The target was a ferritin/DPS domain-containing protein from the Terrabacteria group. Its binding site was a helical surface where exposed hydrophobic side chains sat among charged ones, and the binder was an 87-residue miniprotein.

Target sequence: MDNPHERAAIGRELAAVLHDLVALSLTGKQLHWMAVGPLSHSLHLQLDELVDSWRSMADTVAERAITIGHTVDGQPAAVAAGTELTPVTPTEIQDNVLIHEVTHRVAAVAERVRSRLHRVGEVDLVSQDVLIGVTRELEKQQWQLRVQSGTHR

Starting binder: GRLTPEQIARKFQEYRLRSLDNLEQTERGFRAMDALSAFMSALLEAAPESEEAFRAQVEAYARYLEENPEDADPELRRLLREARRSL

Folding the sequences together gives this model.
């Protein structure tokens, strides 16, 4: 990938994924603070692990963008402008509702990354590999959350 | 025909992407995908270094699949044979 126009296009795709992952980590921590109900303690631990995972993915995506020569901005204003993640209402949330809210948002981010990795793969196999890795982990998390919801009914 | 390392890597990535679309929602399915993902990342890292490093990654994954035959479908086995024949 030697074309500056192609590098810039791939960089924009990676930046968009970065913004969604940072937003997801902030939303996950917000939900962590709001959780109430019988599962709240275990959800606090689970959300911390998910947030750590999303931050690790964000770091990997940002590092790839920097490696191909694209400047990334992960600061609050850039994230707010760049993410398609919907905010939550900052009030207490019951544990079963929280699980649904997290699952829905993880699924939405995963779907957007899937759409981007197809465009990226036409030009940059290594960047596509990074985005496939992000998608795989998010979909695994989505599956784990759905199993948790289904068993509670 | 004989495939270049880049062509081999692209074929495995296409397989990986299709496998992600059809991923079995089980612990075994996720484990198999983890192994394929680790293989793909190692393969892409080896590609610019040398054909020897690239071949070593293909052979390491072949050994993994010999030990975990349930992780390979006929398409993956065919791709692996094609890659080994080309290298």

The site ran from L125, D129 and I132, past R114 and R136, to K140 and W143. Every residue numbered above 100 here is the target's, and the rest are the binder's. All structures and binding effects were computed rather than measured. Each variant was built on and compared with the baseline, meaning the best design up to that point.

The first variant, D34Y, replaced a helix 2 aspartate that formed salt bridges with target R136 and K140. There was reason to expect weaker binding from this edit. The model could not place the variant reliably, so losing the charge pairs was only a plausible explanation.

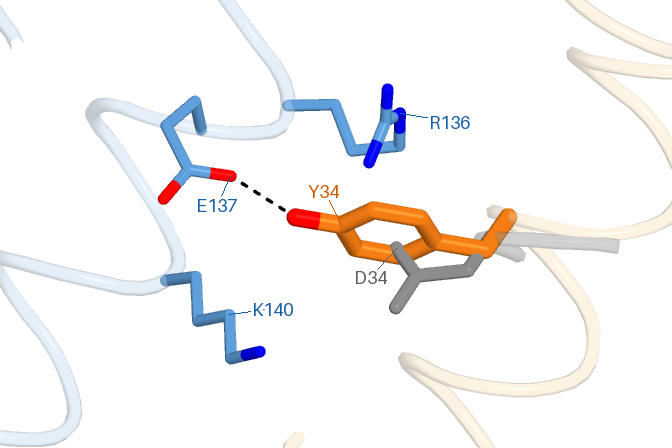
D34Y near target R136, E137 and K140, with the old side chain in gray, the new one in orange and target residues in blue. The close-ups each come from a single predicted structure, whose polar contacts are dashed; the discussion ignores those that don't recur across predictions.

Q25G removed a side chain from the loop after helix 1, where Q25 lay against target W143 and hydrogen-bonded to it through the backbone. Engineered into the baseline, the edit was predicted to preserve binding, and it was not kept. Glycine lost the packing but retained the hydrogen bond, suggesting that the side chain contributed little.

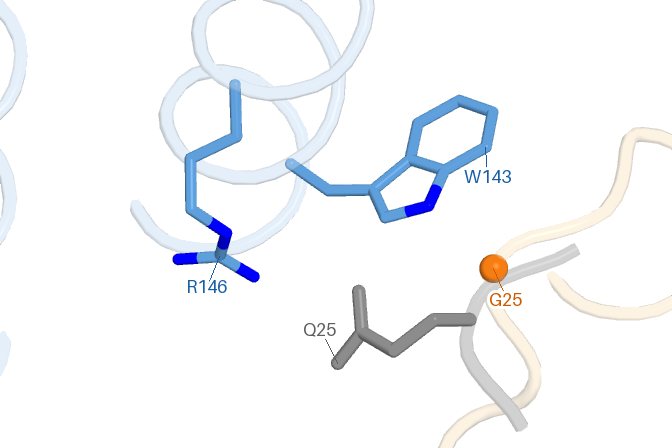
Q25G beside target W143 and R146.

Q25D put an acid at the same position next to W143. With it, the modelled binder held the target about as firmly, so the baseline stayed. Aspartate kept both W143 contacts and added a salt bridge to target R146. Exposed ion pairs often barely repay the cost of shedding water, which may have applied here.

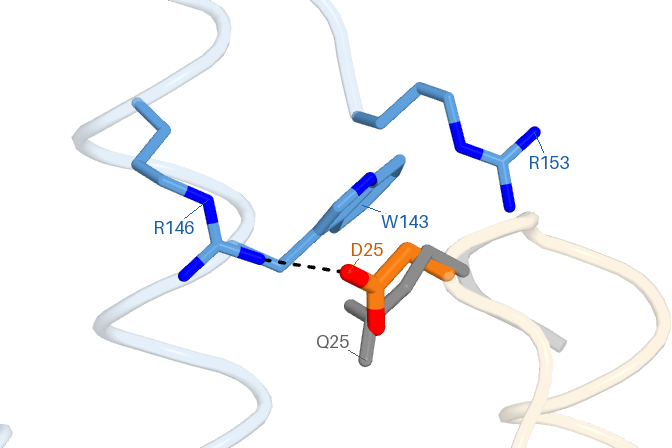
Q25D with target W143, R146 and R153.

R10L and L20R came together in helix 1. R10 had hydrogen-bonded to the backbone of target G121, while L20 rested against R114, T135 and R136 and bonded to R114 through its own backbone. This form of the binder was predicted to grip far less tightly. No dependable pose emerged. An arginine between two target arginines could well have been repelled, but the two edits were not separated.

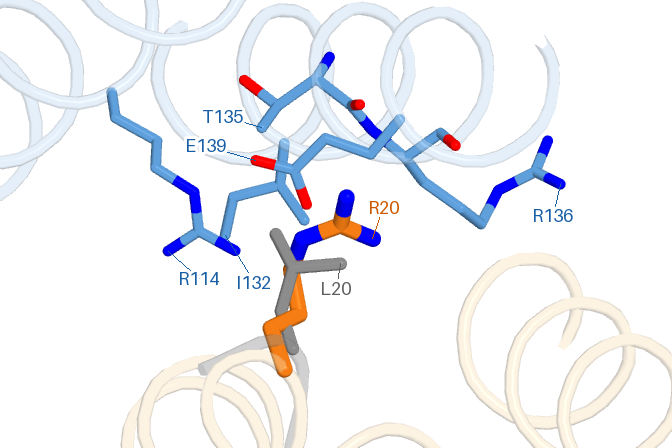
L20R laid onto the earlier design's pose, among target R114, I132, T135, R136 and E139.

R16Q changed a helix 1 arginine that paired with target D129 and leaned on I132. The calculations indicated that it strongly favored complex formation, and it became the baseline. Q16 kept the I132 contact without the salt bridge. Binder Q13 gained packing against Q128, while R10 lost its bond to G121 and L17 lost contact with L117 and H118. These changes did not explain so large a gain.

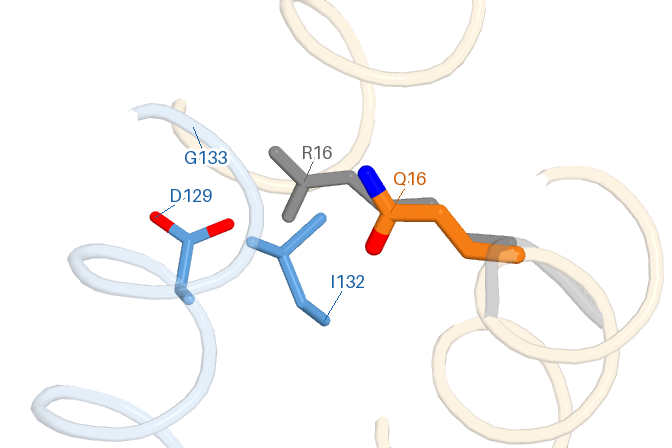
R16Q near target D129, I132 and G133.

D21A trimmed the helix 1 aspartate that formed a salt bridge with target R114. There was reason to expect much weaker binding. Alanine only grazed R114, and since it generally suits a helix, the missing charge pair was the likeliest cause.

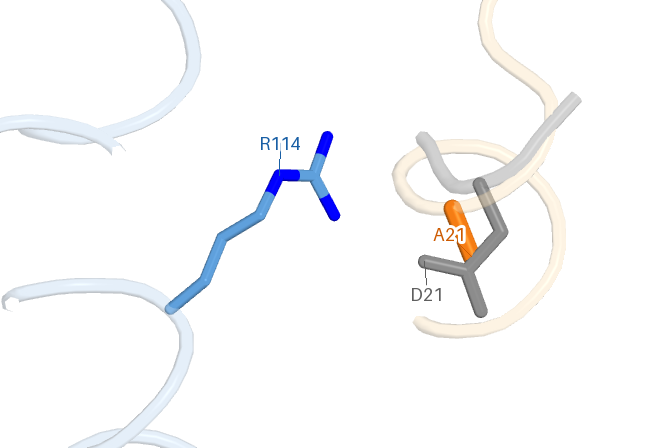
D21A opposite target R114.

L20E placed an acid where leucine lay against target R114 and R136. Built into the baseline, it loosened predicted binding greatly. The model gave no trustworthy placement. Two nearby arginines might seem to invite glutamate, but arginine also has a hydrocarbon stem, and leucine may have been covering those stems.

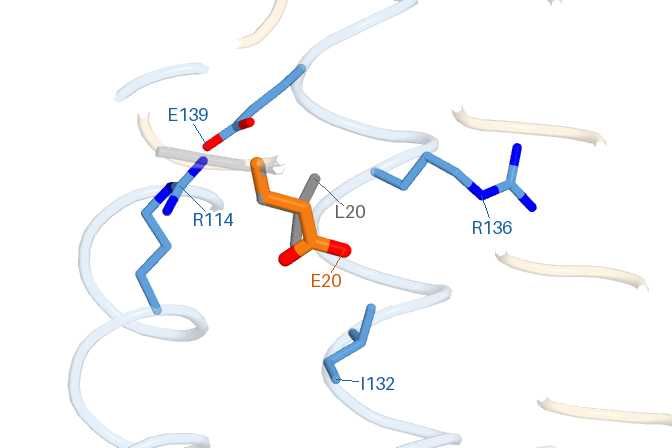
L20E laid onto the earlier design's pose, with target R114, I132, R136 and E139.

M40R altered a helix 2 methionine that only brushed target D129. With this edit, the binder was predicted to hold the target far less firmly. R40 did form a salt bridge with D129, and Q13 gained a hydrogen bond to Q128, but binder L44 came off L125. The new ion pair may have been a poor trade for that hydrophobic packing.

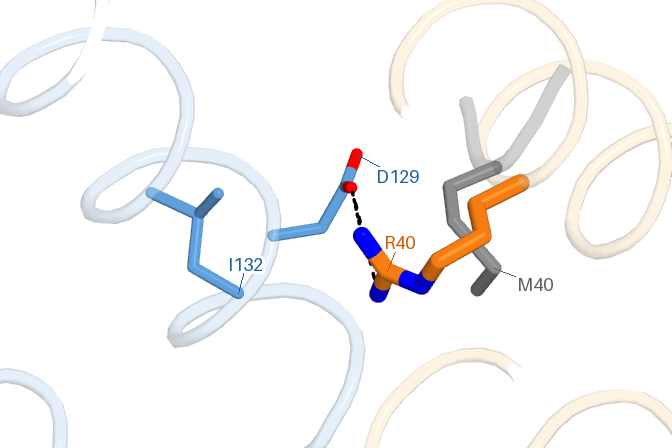
M40R beside target D129 and I132.

T26M changed a loop threonine that had only marginal contact with target W143. The T26M form was expected to grip much less tightly. No reliable pose was available to show why. Threonine just ahead of a helix often caps it, so a role in shaping the start of helix 2 was one possibility.

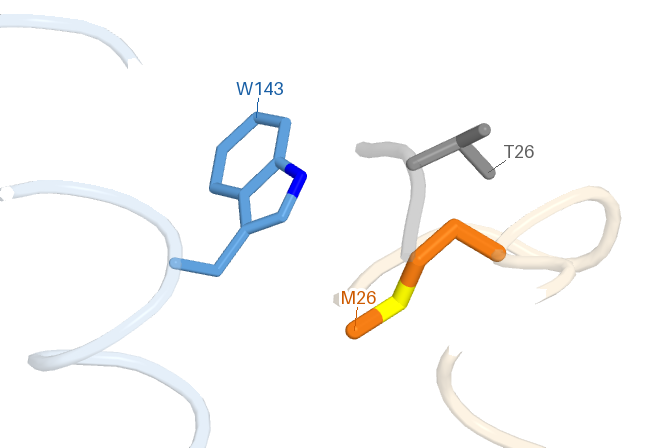
T26M near target W143.

M33F put a ring on helix 2, where methionine rested on target R136. The calculations indicated that it favored complex formation, and it joined R16Q in the baseline. F33 reached both I132 and R136, probably covering more nonpolar surface. Binder R10 and L17 regained their contacts with G121 and L117, respectively, while D34 lost its bridge to K140 and S37 let go of R136.

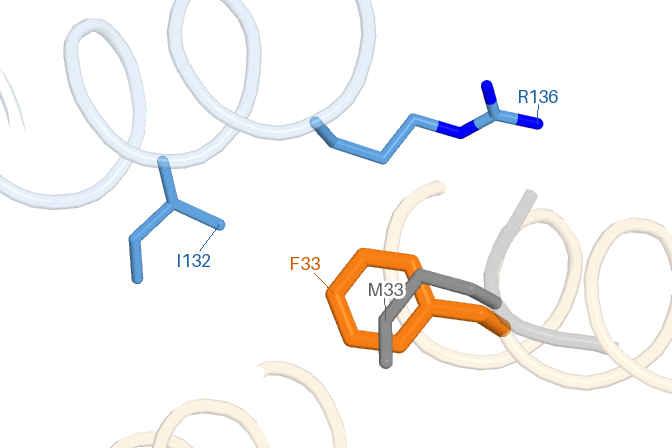
M33F with target I132 and R136.

L20F and D34Y were combined, replacing the leucine against target R114, T135 and R136 and the aspartate paired with R136. There was reason to expect weaker binding from the pair. F20 kept leucine's contacts and added I132, while Y34 lay along R136 and K140 and hydrogen-bonded to E137. Other contacts shifted in both directions. Losing the salt bridge may have outweighed the added packing, in line with D34Y alone, but the effect of L20F remained unresolved.

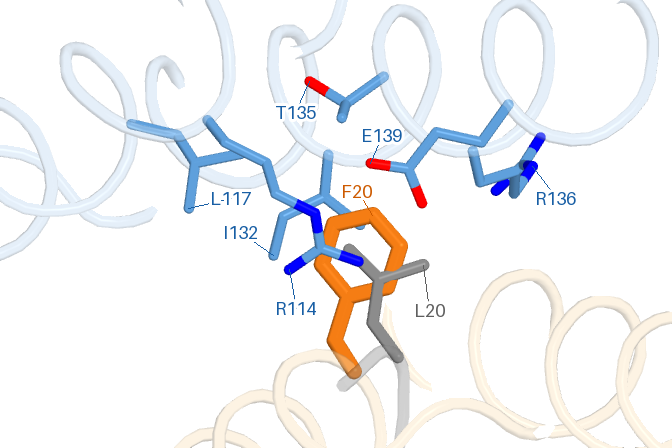
L20F among target R114, L117, I132, T135, R136 and E139.

Q16F and D21Y introduced two aromatics into helix 1, at the glutamine touching target I132 and the aspartate paired with R114. Engineered into the baseline, they sharply loosened predicted binding. F16 still touched I132, and Y21 lay against R114 with no salt bridge, while binder L20 lost its packing on R114. The lost charge pair echoed D21A, though either edit could have contributed.

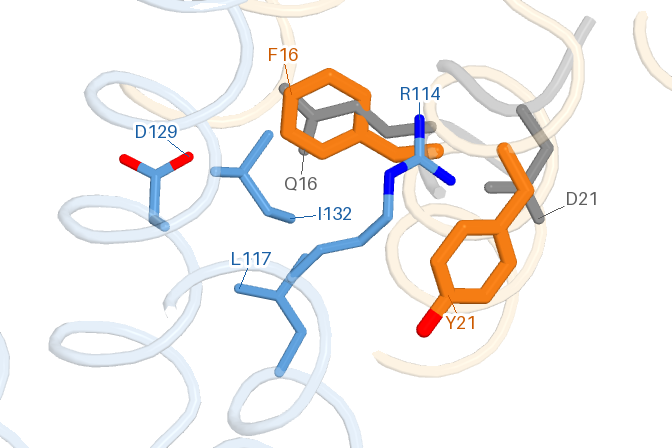
Q16F and D21Y with target R114, L117, D129 and I132.

L20Q and M40N put amides in place of the leucine against target R114, T135 and R136 and the methionine at the edge of D129. With both, the modelled binder held the target far less firmly. Q20 kept its R114 contacts and hydrogen-bonded to T135 but no longer packed against T135 or R136. N40 hardly reached D129. Reduced nonpolar contact at position 20 was a reasonable suspect, without clearing M40N.

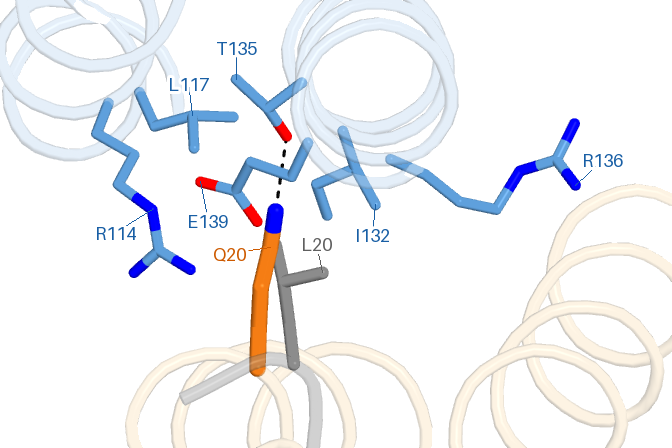
L20Q near target R114, T135 and R136.

Q13E charged a helix 1 glutamine that hydrogen-bonded to the backbone of target L125 and nestled against L125, Q128 and I132. The Q13E form was predicted to grip far less tightly. Of those contacts, E13 retained only the L125 packing, and it sat close to D129. Glutamate lacks the amide that donates a hydrogen bond, so the edit probably exchanged that bond for repulsion between acids.

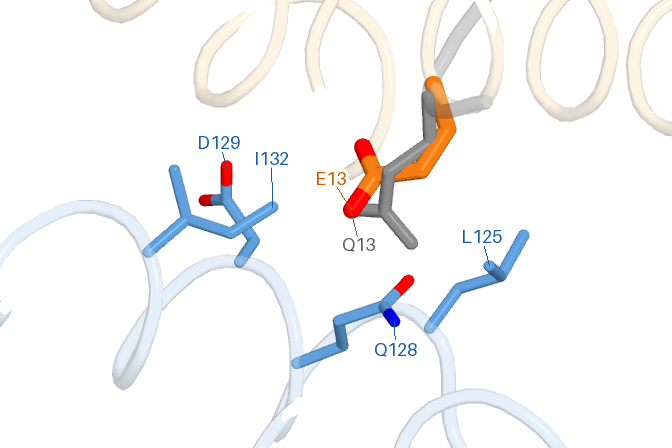
Q13E among target L125, Q128, D129 and I132.

M40Q and F54V changed the methionine skimming target D129 and a helix 3 phenylalanine with no consistent target contact. The calculations indicated that the pair favored complex formation, and both entered the baseline. Q40 still scarcely met D129, and V54 made no lasting contact. Binder Q13 traded packing on Q128 for a hydrogen bond, and R10 lost its bond to G121. The contacts offered no clear explanation, and neither edit could be credited alone.

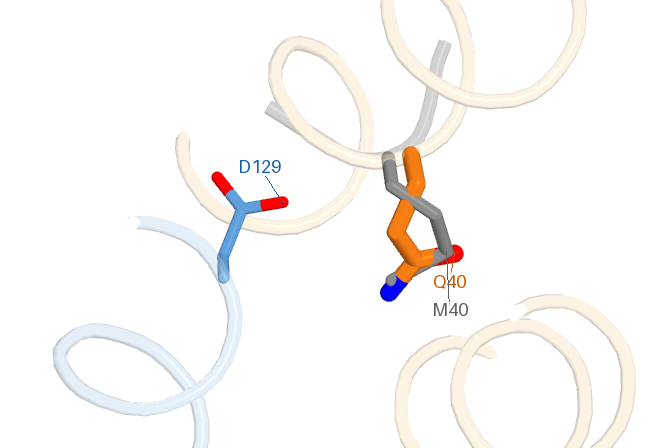
M40Q beside target D129.

L20Q was then tried alone, again replacing the leucine against target R114, T135 and R136. There was reason to expect weaker binding. Q20 kept its R114 and T135 contacts and hydrogen-bonded to the backbone of I132 but lost R136, while binder D34 regained K140. The added polar contacts apparently did not make up for removing a hydrophobic side chain.

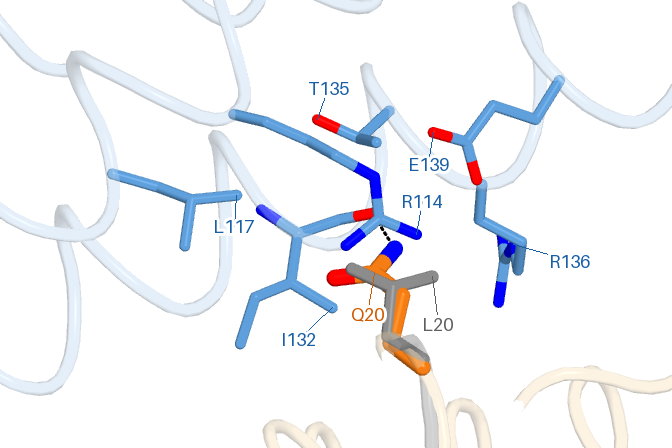
L20Q with target R114, I132, T135 and R136.

F33I swapped the helix 2 ring spanning target I132 and R136 for a branched side chain. Introduced into the baseline, it roughly preserved predicted binding, and F33 stayed. I33 touched only R136, but binder D34 recovered its bridge to K140 and S37 its contacts with R136. Those gains may have offset the loss of I132.

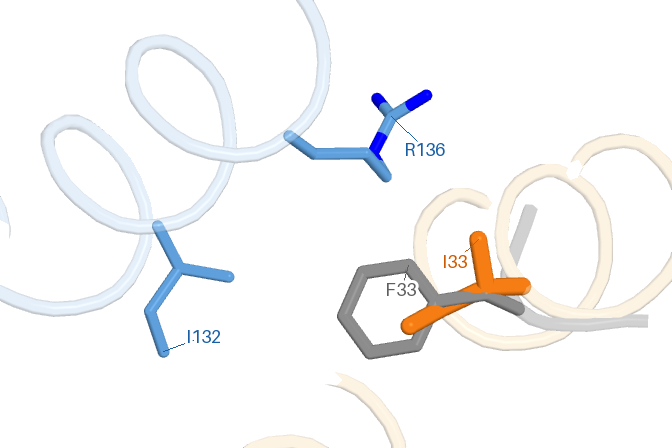
F33I next to target I132 and R136.

Q16F, this time alone, replaced the glutamine resting on target I132. This form was predicted to grip much less tightly. F16 still met I132, while neighboring binder L17 lost L117. Since both arginine and phenylalanine fared far worse than glutamine here, a bulky side chain may have disturbed the seating of helix 1.

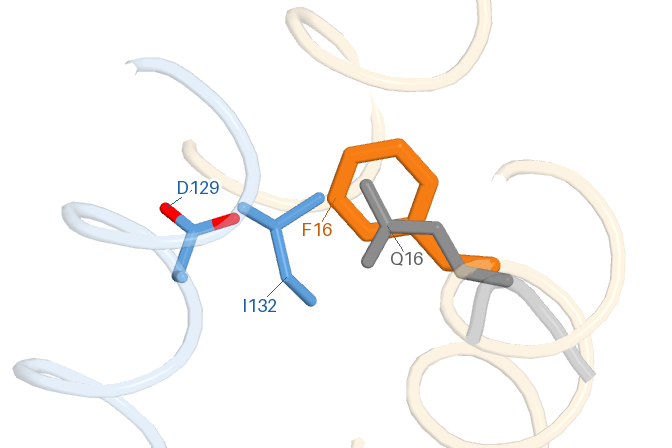
Q16F near target D129 and I132.

E27P changed a glutamate at the start of helix 2 that lay against target W143. The calculations indicated that it was about neutral toward complex formation, and it was not adopted. P27 had no persistent target contact, suggesting that this packing was dispensable. Proline is also usually tolerated in the first turn of a helix.

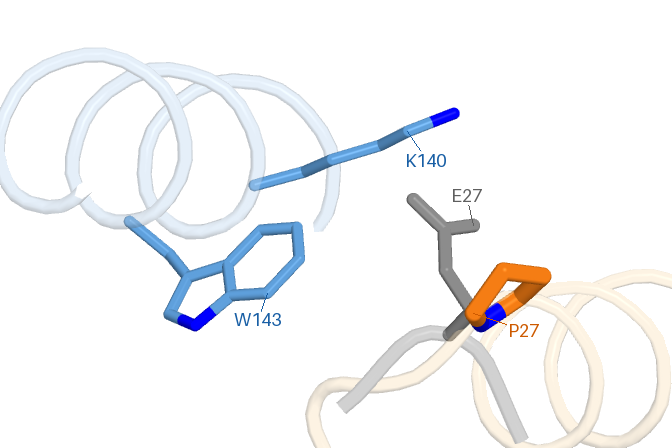
E27P with target K140 and W143.

The best design overall carried R16Q, M33F, M40Q and F54V. It was predicted to bind far better than the start, with a confidently modelled interface.

Final binder: GRLTPEQIARKFQEYQLRSLDNLEQTERGFRAFDALSAFQSALLEAAPESEEAVRAQVEAYARYLEENPEDADPELRRLLREARRSL

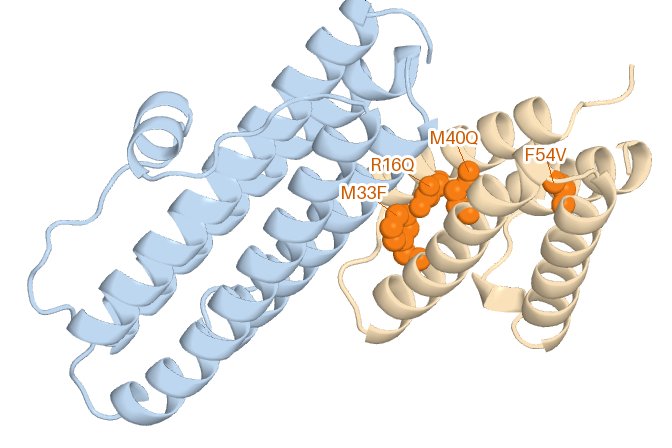
The final complex, with the target in pale blue, the binder in pale orange and the side chains changed by R16Q, M33F, M40Q and F54V as orange spheres.

Taken together, the predictions favored an interface carried by helices 1 and 2. On helix 1, that meant a neutral amide at 13 to bond with the backbone of target L125, a modest uncharged residue such as glutamine at 16 against I132, leucine at 20 between R114 and R136, and an acid at 21 facing R114. On helix 2, it meant phenylalanine or isoleucine at 33 and an acid at 34, both against R136. Binder L17, F30, S41 and L44 also made contacts but were never varied, and Q40 and V54 were supported only as a pair.

Positions 25 and 27 tolerated the edits tried, whereas threonine was much preferred to methionine at 26. The predictions argued against polar or charged residues at 20, bulk at 16, and removing the acids at 21 and 34. Near target D129 they favored neutral side chains, since an acid at 13 and arginine at 16 or 40 all fared worse, even where a salt bridge formed.